Side-chain edits in a minibinder against a Methanomicrobia nucleotidyltransferase domain

The starting design is a 71-residue minibinder that lays a short strand and a helix against its target, a polymerase beta nucleotidyltransferase domain-containing protein from Methanomicrobia. All structures and binding outcomes here are computed, not measured.

Target sequence: MINIEEKTDLEKIVNAALKEISSVESIYLFGSIAKGEENKKSDYDIAVIVREYPEKDLDKIARIRYSLLRKIKRPLEVLLIGMDDLEYSSPFLYEIYHASRLLYGTDILIRCKNIVENIRPIIAEGNKVGYHV

Starting design: QFIFPGLSPSKELNFKIIRVIRLARRAGLGGPRALLEALDRSEDVRAMVARLRATGDPSAEEYERLRRRLQ

The binder's strand pairs backbone to backbone with target Tyr131 and Val133. Its first helix covers target Phe92 and forms salt bridges with target Asp45, Asp57, Arg65 and Asp85, while its third helix reaches target Leu58. Each variant is made from the best design so far, called the reference, and compared with it.

Variant 1 is F2A+F4V+A60L. In the binder's strand, Phe2 rests on target Val133 and Phe4 on target Pro91 and Val133; Ala60, in the fourth helix, has no stable contact. Introducing these edits is predicted to lower binding, so the starting design remains the reference. No reliable bound structure emerges to show which edit is responsible.

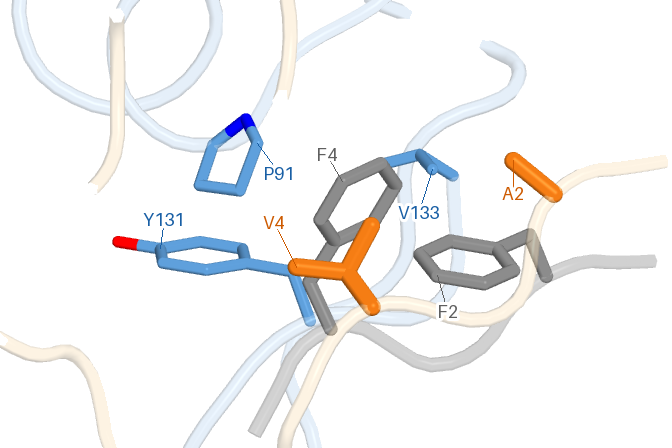
F4V and F2A near target Pro91, Tyr131 and Val133, with old side chains gray, new ones orange and target residues blue. Each close-up shows one of several predicted models, with close polar atoms joined by dashes; the text counts only contacts that most of the models share.

Variant 2 is G6P+L13F+I18Y+R26K. Binder Gly6, in a loop, grazes target Val129. In the first helix, Leu13 has no stable contact, Ile18 lies against target Pro91 and Phe92, and Arg26 hydrogen-bonds to target Tyr88. With these edits, predicted affinity increases, and the variant becomes the reference.

Pro6 now rests on target Val129, and Tyr18 on target Ser90 and Phe92. Lys26 only brushes target Tyr88, and Phe13 stays off the interface. Elsewhere, binder Arg22 gains a salt bridge to target Asp84, and binder Asp44 replaces Arg51 against target Leu58. Proline may stiffen the loop and tyrosine may suit the aromatic surface, but neither effect is isolated.

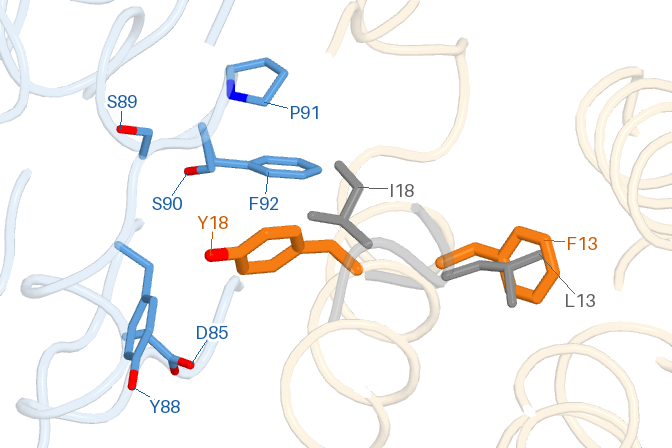
I18Y and L13F, shown with target Tyr88, Ser90, Pro91 and Phe92.

Variant 3 is L7F+E12Q+R19N. Binder Leu7, in the loop, touches target Phe92. On the first helix, Glu12 pairs with target Arg65, and Arg19 with target Asp84 and Asp85. Here the edits sharply lower predicted binding and are discarded. The binder has no dependable placement, plausibly because neutral amides cannot replace those salt bridges.

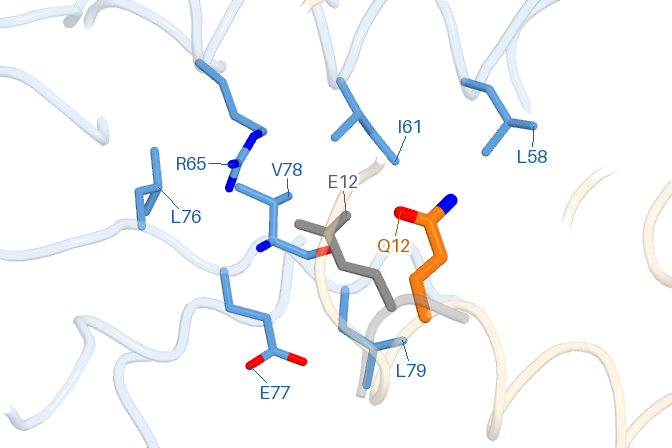
E12Q near target Arg65, Glu77 and Val78.

Variant 4 is F15Y+Y18P+S42N. Binder Phe15 sits among target Leu79, Ile81 and Phe92, binder Tyr18 covers target Ser90 and Phe92, and loop residue Ser42 has no lasting contact. Relative to the reference, this variant is expected to bind far worse and is dropped. Its position is unresolved. Proline probably disrupts the first helix, and the Tyr15 hydroxyl may fit poorly among hydrophobic neighbors.

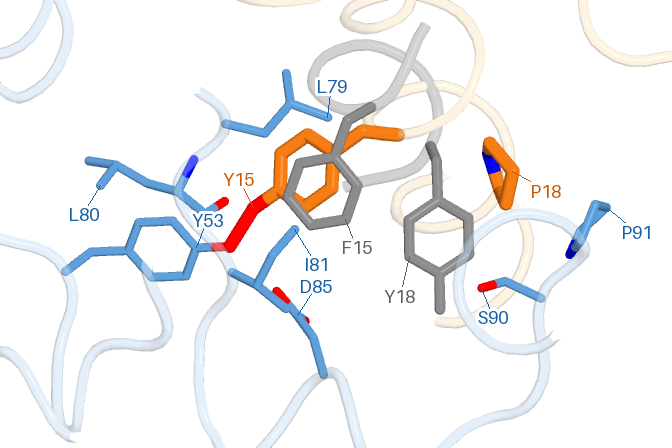
F15Y and Y18P near target Leu79, Ile81, Ser90 and Pro91.

Variant 5 is P6G+Y18I+K26R, which reverts the binder residues touching target Val129, Ser90 and Phe92 and, lightly, Tyr88. The sequence containing these edits is predicted to bind much more loosely, and the reference stands. It cannot be placed reliably. Because it is the starting design with only L13F added, the gain in variant 2 appears to need at least one of Pro6, Tyr18 and Lys26.

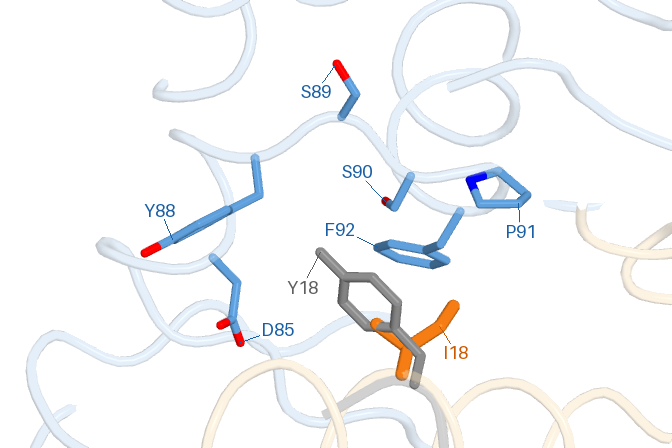
Y18I near target Ser90, Pro91 and Phe92.

Variant 6 is P5F+K11H+F15L. Binder Pro5 skims target Val129 through Tyr131, Lys11 lies on target Phe30 and pairs with target Asp45, and Phe15 occupies the hydrophobic patch around target Ile81. Introducing these edits is expected to lower binding greatly, so none is kept. The complex is poorly defined. Histidine, shorter and mostly neutral, probably loses the salt bridge, and leucine may underfill the patch.

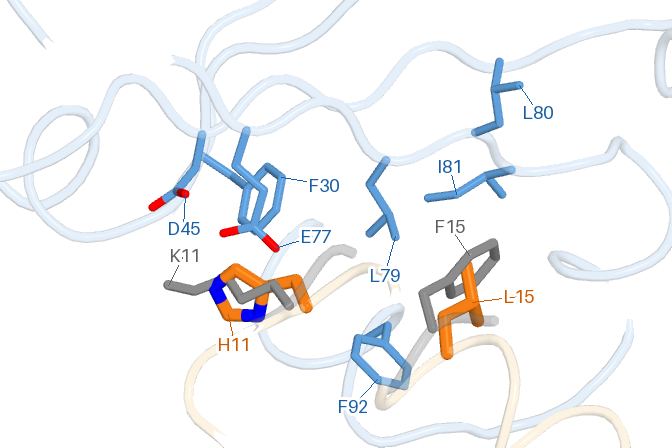
K11H and F15L near target Phe30, Asp45, Ile81 and Phe92.

Variant 7 is I3W+P6F+F15L+R22Q. Binder Ile3 touches target Ile122 and His132, Pro6 meets target Val129, Phe15 fills the hydrophobic patch, and Arg22 bridges target Asp84 and Asp85. With these edits, computed affinity decreases steeply, and the reference is retained. No trustworthy arrangement results. Lost charge, reduced hydrophobic contact and crowding by the new rings could each contribute.

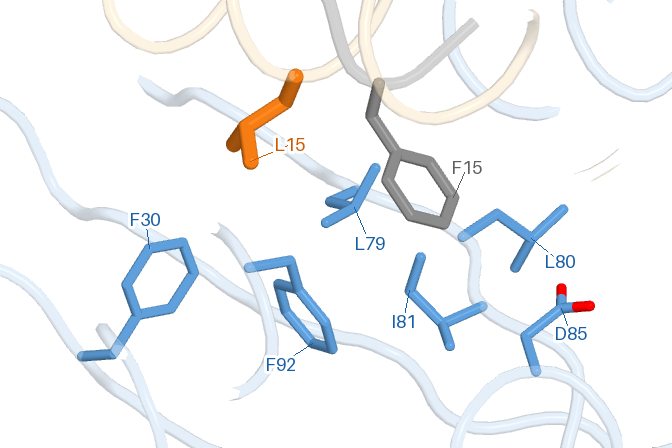
F15L near target Leu79, Ile81 and Phe92.

Variant 8 is F4L+P6W+K11H. Binder Phe4 contacts target Pro91 and Val133, Pro6 contacts target Val129, and Lys11 pairs with target Asp45. Here the edits strongly reduce modelled binding and are set aside. The binder's placement is uncertain. K11H is shared with variant 6, which suggests a need for lysine, although other edits accompany it both times.

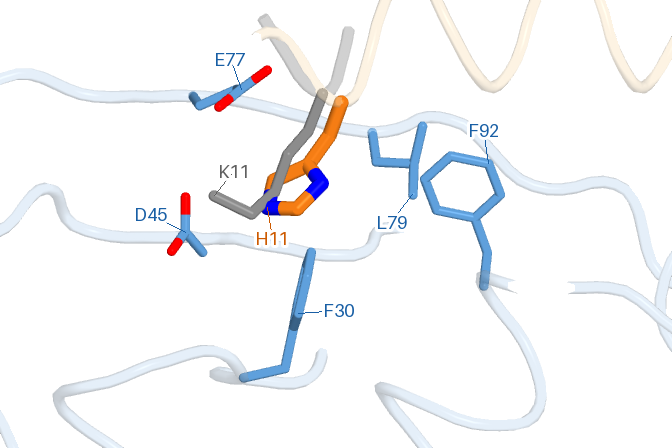
K11H near target Phe30, Asp45 and Glu77.

Variant 9 is F4L+P6M+N14M+R19V. Binder Phe4 and Pro6 lie along the target strand holding Val129 and Val133, Asn14 touches target Phe92, and Arg19 bridges target Asp84 and Asp85. Relative to the reference, the variant is predicted to bind far worse and is not kept. Its contacts cannot be assigned, but valine offers the aspartates no charge, and methionine may loosen the loop.

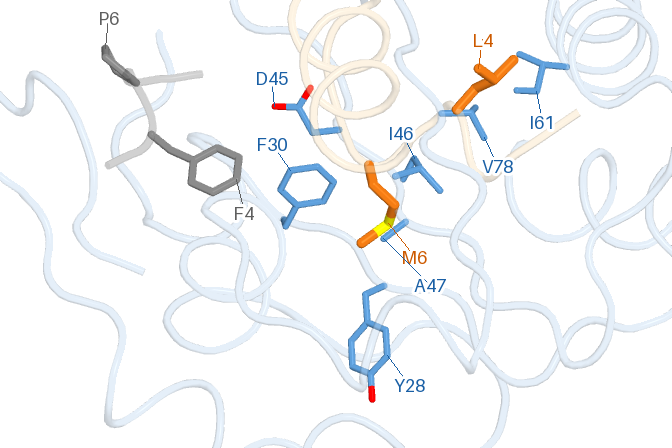
P6M and F4L, overlaid on the earlier design's pose, with target Tyr28, Phe30, Asp45 and Val78.

Variant 10 is E12F+F15W+R19W. Along the binder's first helix, Glu12 pairs with target Arg65, Phe15 meets target Leu79, Ile81 and Phe92, and Arg19 engages target Tyr53, Asp84 and Asp85. The sequence containing these edits is computed to bind much more loosely and is discarded. No clear binding mode appears. Large rings probably crowd this face while removing its complementary charges.

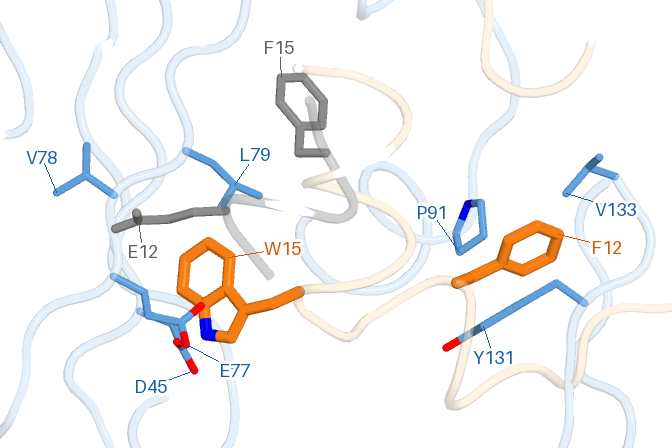
E12F and F15W, overlaid on the earlier design's pose, with target Glu77, Val78, Leu79 and Pro91.

Variant 11 is F2A+S10N+S42N. Binder Phe2 holds target Val133 through both side chain and backbone. In the binder's loops, Ser10 brushes target Glu77 and Ser42 has no stable contact. Introducing these edits is predicted to raise binding, and the variant becomes the reference.

Ala2 keeps the backbone hydrogen bond, so the ring appears dispensable. The asparagines add no contacts, but binder Lys11 gains a salt bridge to target Glu77. That may help, though it cannot be traced to one edit.

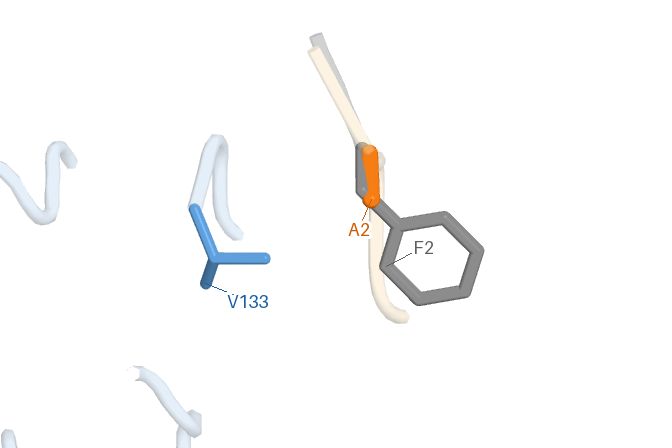
F2A beside target Val133.

Variant 12 is A2L+R19H+R22E. Binder Ala2 pairs with the backbone of target Val133, while Arg19 and Arg22 both bridge target Asp84 and Asp85. With these edits, expected affinity falls sharply, and the reference stands. The binder finds no convincing placement. The likely cause is the loss of positive charge, with Glu22 also repelling the target's aspartates.

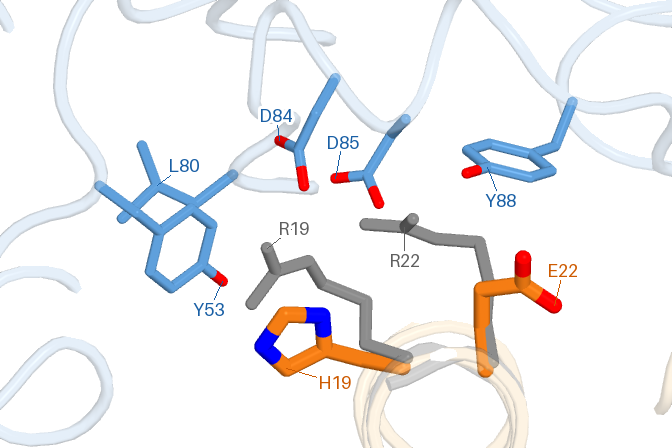
R22E and R19H, overlaid on the earlier design's pose, with target Tyr53, Asp84, Asp85 and Tyr88.

Variant 13 is A2T+R22K+D44F. Binder Ala2 bonds to target Val133, and Arg22 lies across target Asp84, Asp85 and Tyr88. Asp44, on the third helix, touches target Leu58 near the like-charged target Asp57. Here the edits lower predicted binding and are dropped.

Thr2 keeps the backbone bond, Lys22 keeps the salt bridges but fits less closely against the aspartates, and Phe44 contacts target Asp57, Leu58 and Ile61. However, binder Lys11 loses its bridge to target Glu77, binder Met48 leaves target Leu58, and binder Arg51 approaches the like charge of target Arg65. These shifts may outweigh the ring's new contacts.

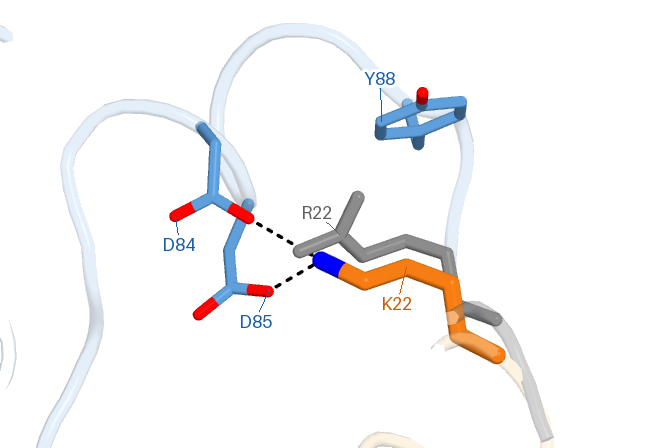
R22K near target Asp84, Asp85 and Tyr88.

Variant 14 is F15L+K16L+R19S. Binder Phe15 covers the hydrophobic patch, Lys16 pairs with target Asp57, and Arg19 with target Asp84 and Asp85. Relative to the reference, the variant is expected to bind far worse and is set aside. No reliable complex results, plausibly because the helix loses hydrophobic bulk and neighboring salt bridges together.

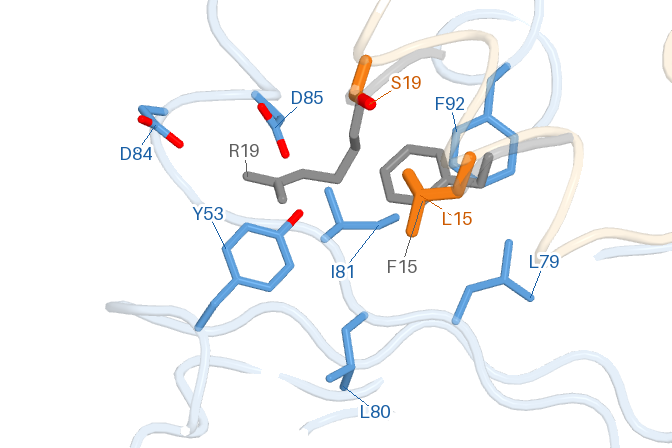
F15L and R19S near target Ile81, Asp84, Asp85 and Phe92.

Variant 15 is I3M+Y18A+D44E. Binder Ile3 touches target His132, Tyr18 lies over target Ser90 and Phe92, and Asp44 meets target Leu58. The sequence containing these edits is predicted to bind much more loosely and is not retained. Its binding mode is unclear. Removing the tyrosine ring is the most drastic change and may uncover target Phe92, but the other edits could contribute.

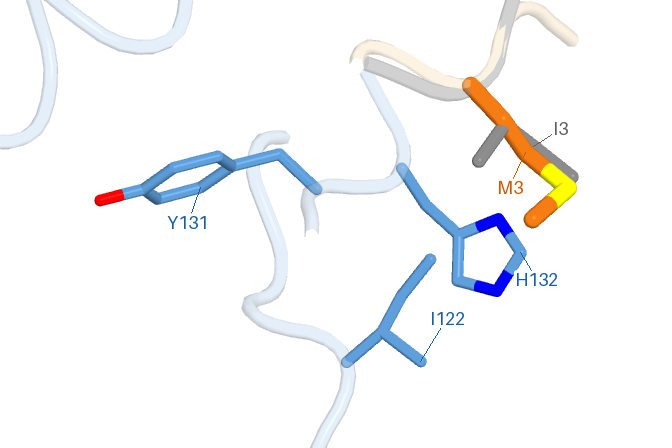
I3M near target Ile122, Tyr131 and His132.

Variant 16 is Q1Y+F4I+K11V. Binder Gln1 hydrogen-bonds to target His132, Phe4 rests on target Pro91 and Val133, and Lys11 bridges target Asp45 and Glu77. Introducing these edits is expected to lower binding greatly, so the reference holds. The binder cannot be positioned with confidence. Valine cannot pair with either acid, a likely cost that agrees with the K11H variants.

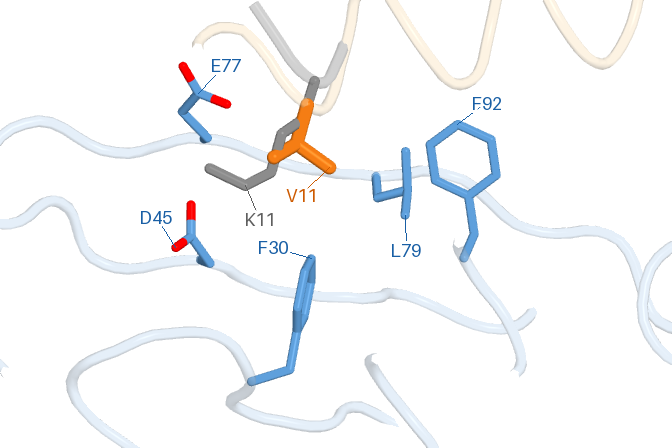
K11V near target Phe30, Asp45 and Glu77.

Variant 17 is F4V+N14D+A47I. Binder Phe4 rests on target Pro91 and Val133, Asn14 touches target Phe92, and Ala47, on the third helix, has no stable contact. With these edits, predicted affinity increases, and the variant becomes the reference.

Val4 preserves the old contacts and also lies against target Tyr131, Asp14 still touches target Phe92, and Ile47 reaches target Leu58. Binder Gln1 gains a hydrogen bond to the backbone of target Asn118. Valine's preference for strands and the added hydrophobic contact may both help. F2A and F4V are now both in the reference, so A60L becomes the likelier liability in variant 1, although the backgrounds differ.

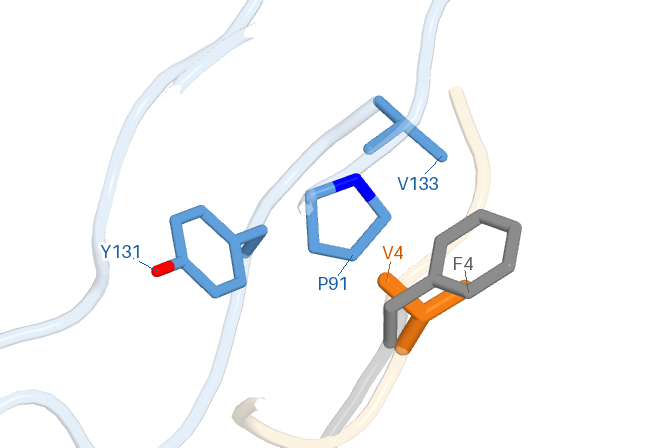
F4V near target Pro91, Tyr131 and Val133.

Variant 18 is S8G+I21Q+R69A. Binder Ser8 lies in a loop, Ile21 in the first helix and Arg69 in the fourth, and none contacts the target consistently. Here the edits sharply lower predicted binding and are discarded. The new residues also stay off the interface, yet binder Glu12 loses its close fit against target Glu77, and Ile47 leaves target Leu58. These losses hardly explain so large a drop; a looser loop or less stable fold may be involved.

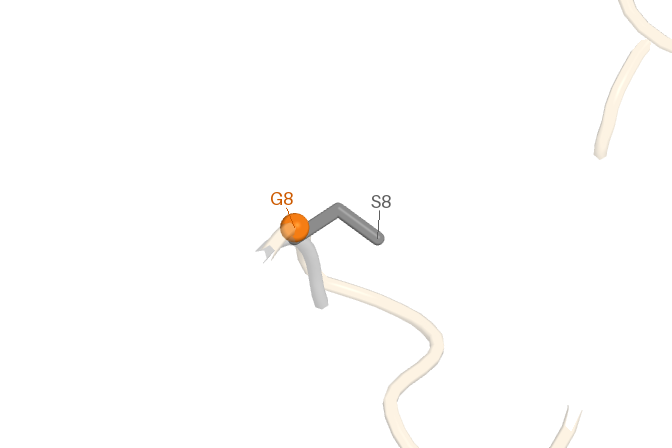
S8G, with no target residue close enough to be drawn.

The best design overall is variant 17, which is predicted to bind far better than the starting design, with a confidently modelled interface. It carries F2A+F4V+G6P+S10N+L13F+N14D+I18Y+R26K+S42N+A47I.

Final design: QAIVPPLSPNKEFDFKIYRVIRLARKAGLGGPRALLEALDRNEDVRIMVARLRATGDPSAEEYERLRRRLQ

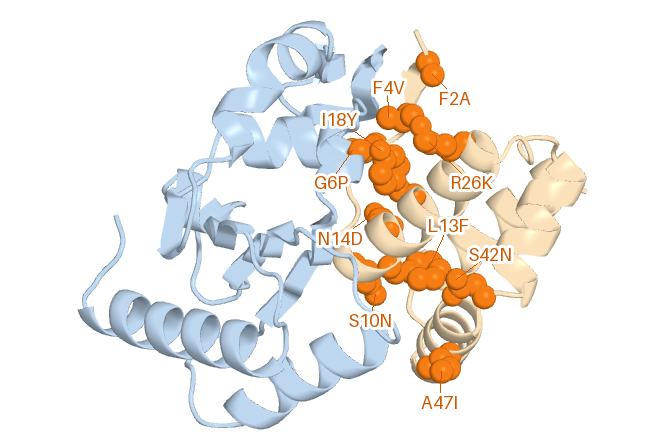
The whole final complex, with the target pale blue, the binder pale orange and side chains that differ from the start as orange spheres.

Because edits come in groups, preferences at single positions are inferences. The predictions favor a first helix with an aromatic center: Phe15 against target Leu79, Ile81 and Phe92, and Tyr18 over target Ser90 and Phe92. Around it they favor complementary charges, with binder Lys11 facing target Asp45, Glu12 facing target Arg65, Lys16 facing target Asp57, and Arg19 and Arg22 facing target Asp84 and Asp85.

The binder's strand appears to rely on backbone pairing with target Tyr131 and Val133, so alanine at position 2 and valine at position 4 suffice. The favored design also sets Pro6 against target Val129, and hydrophobic Ile47 and Met48 against target Leu58. The predictions disfavor variants that neutralize or reverse those helix charges, replace Phe15, Tyr18 or Pro6, or put proline in the first helix. They also argue against assuming that residues outside the interface can be changed freely.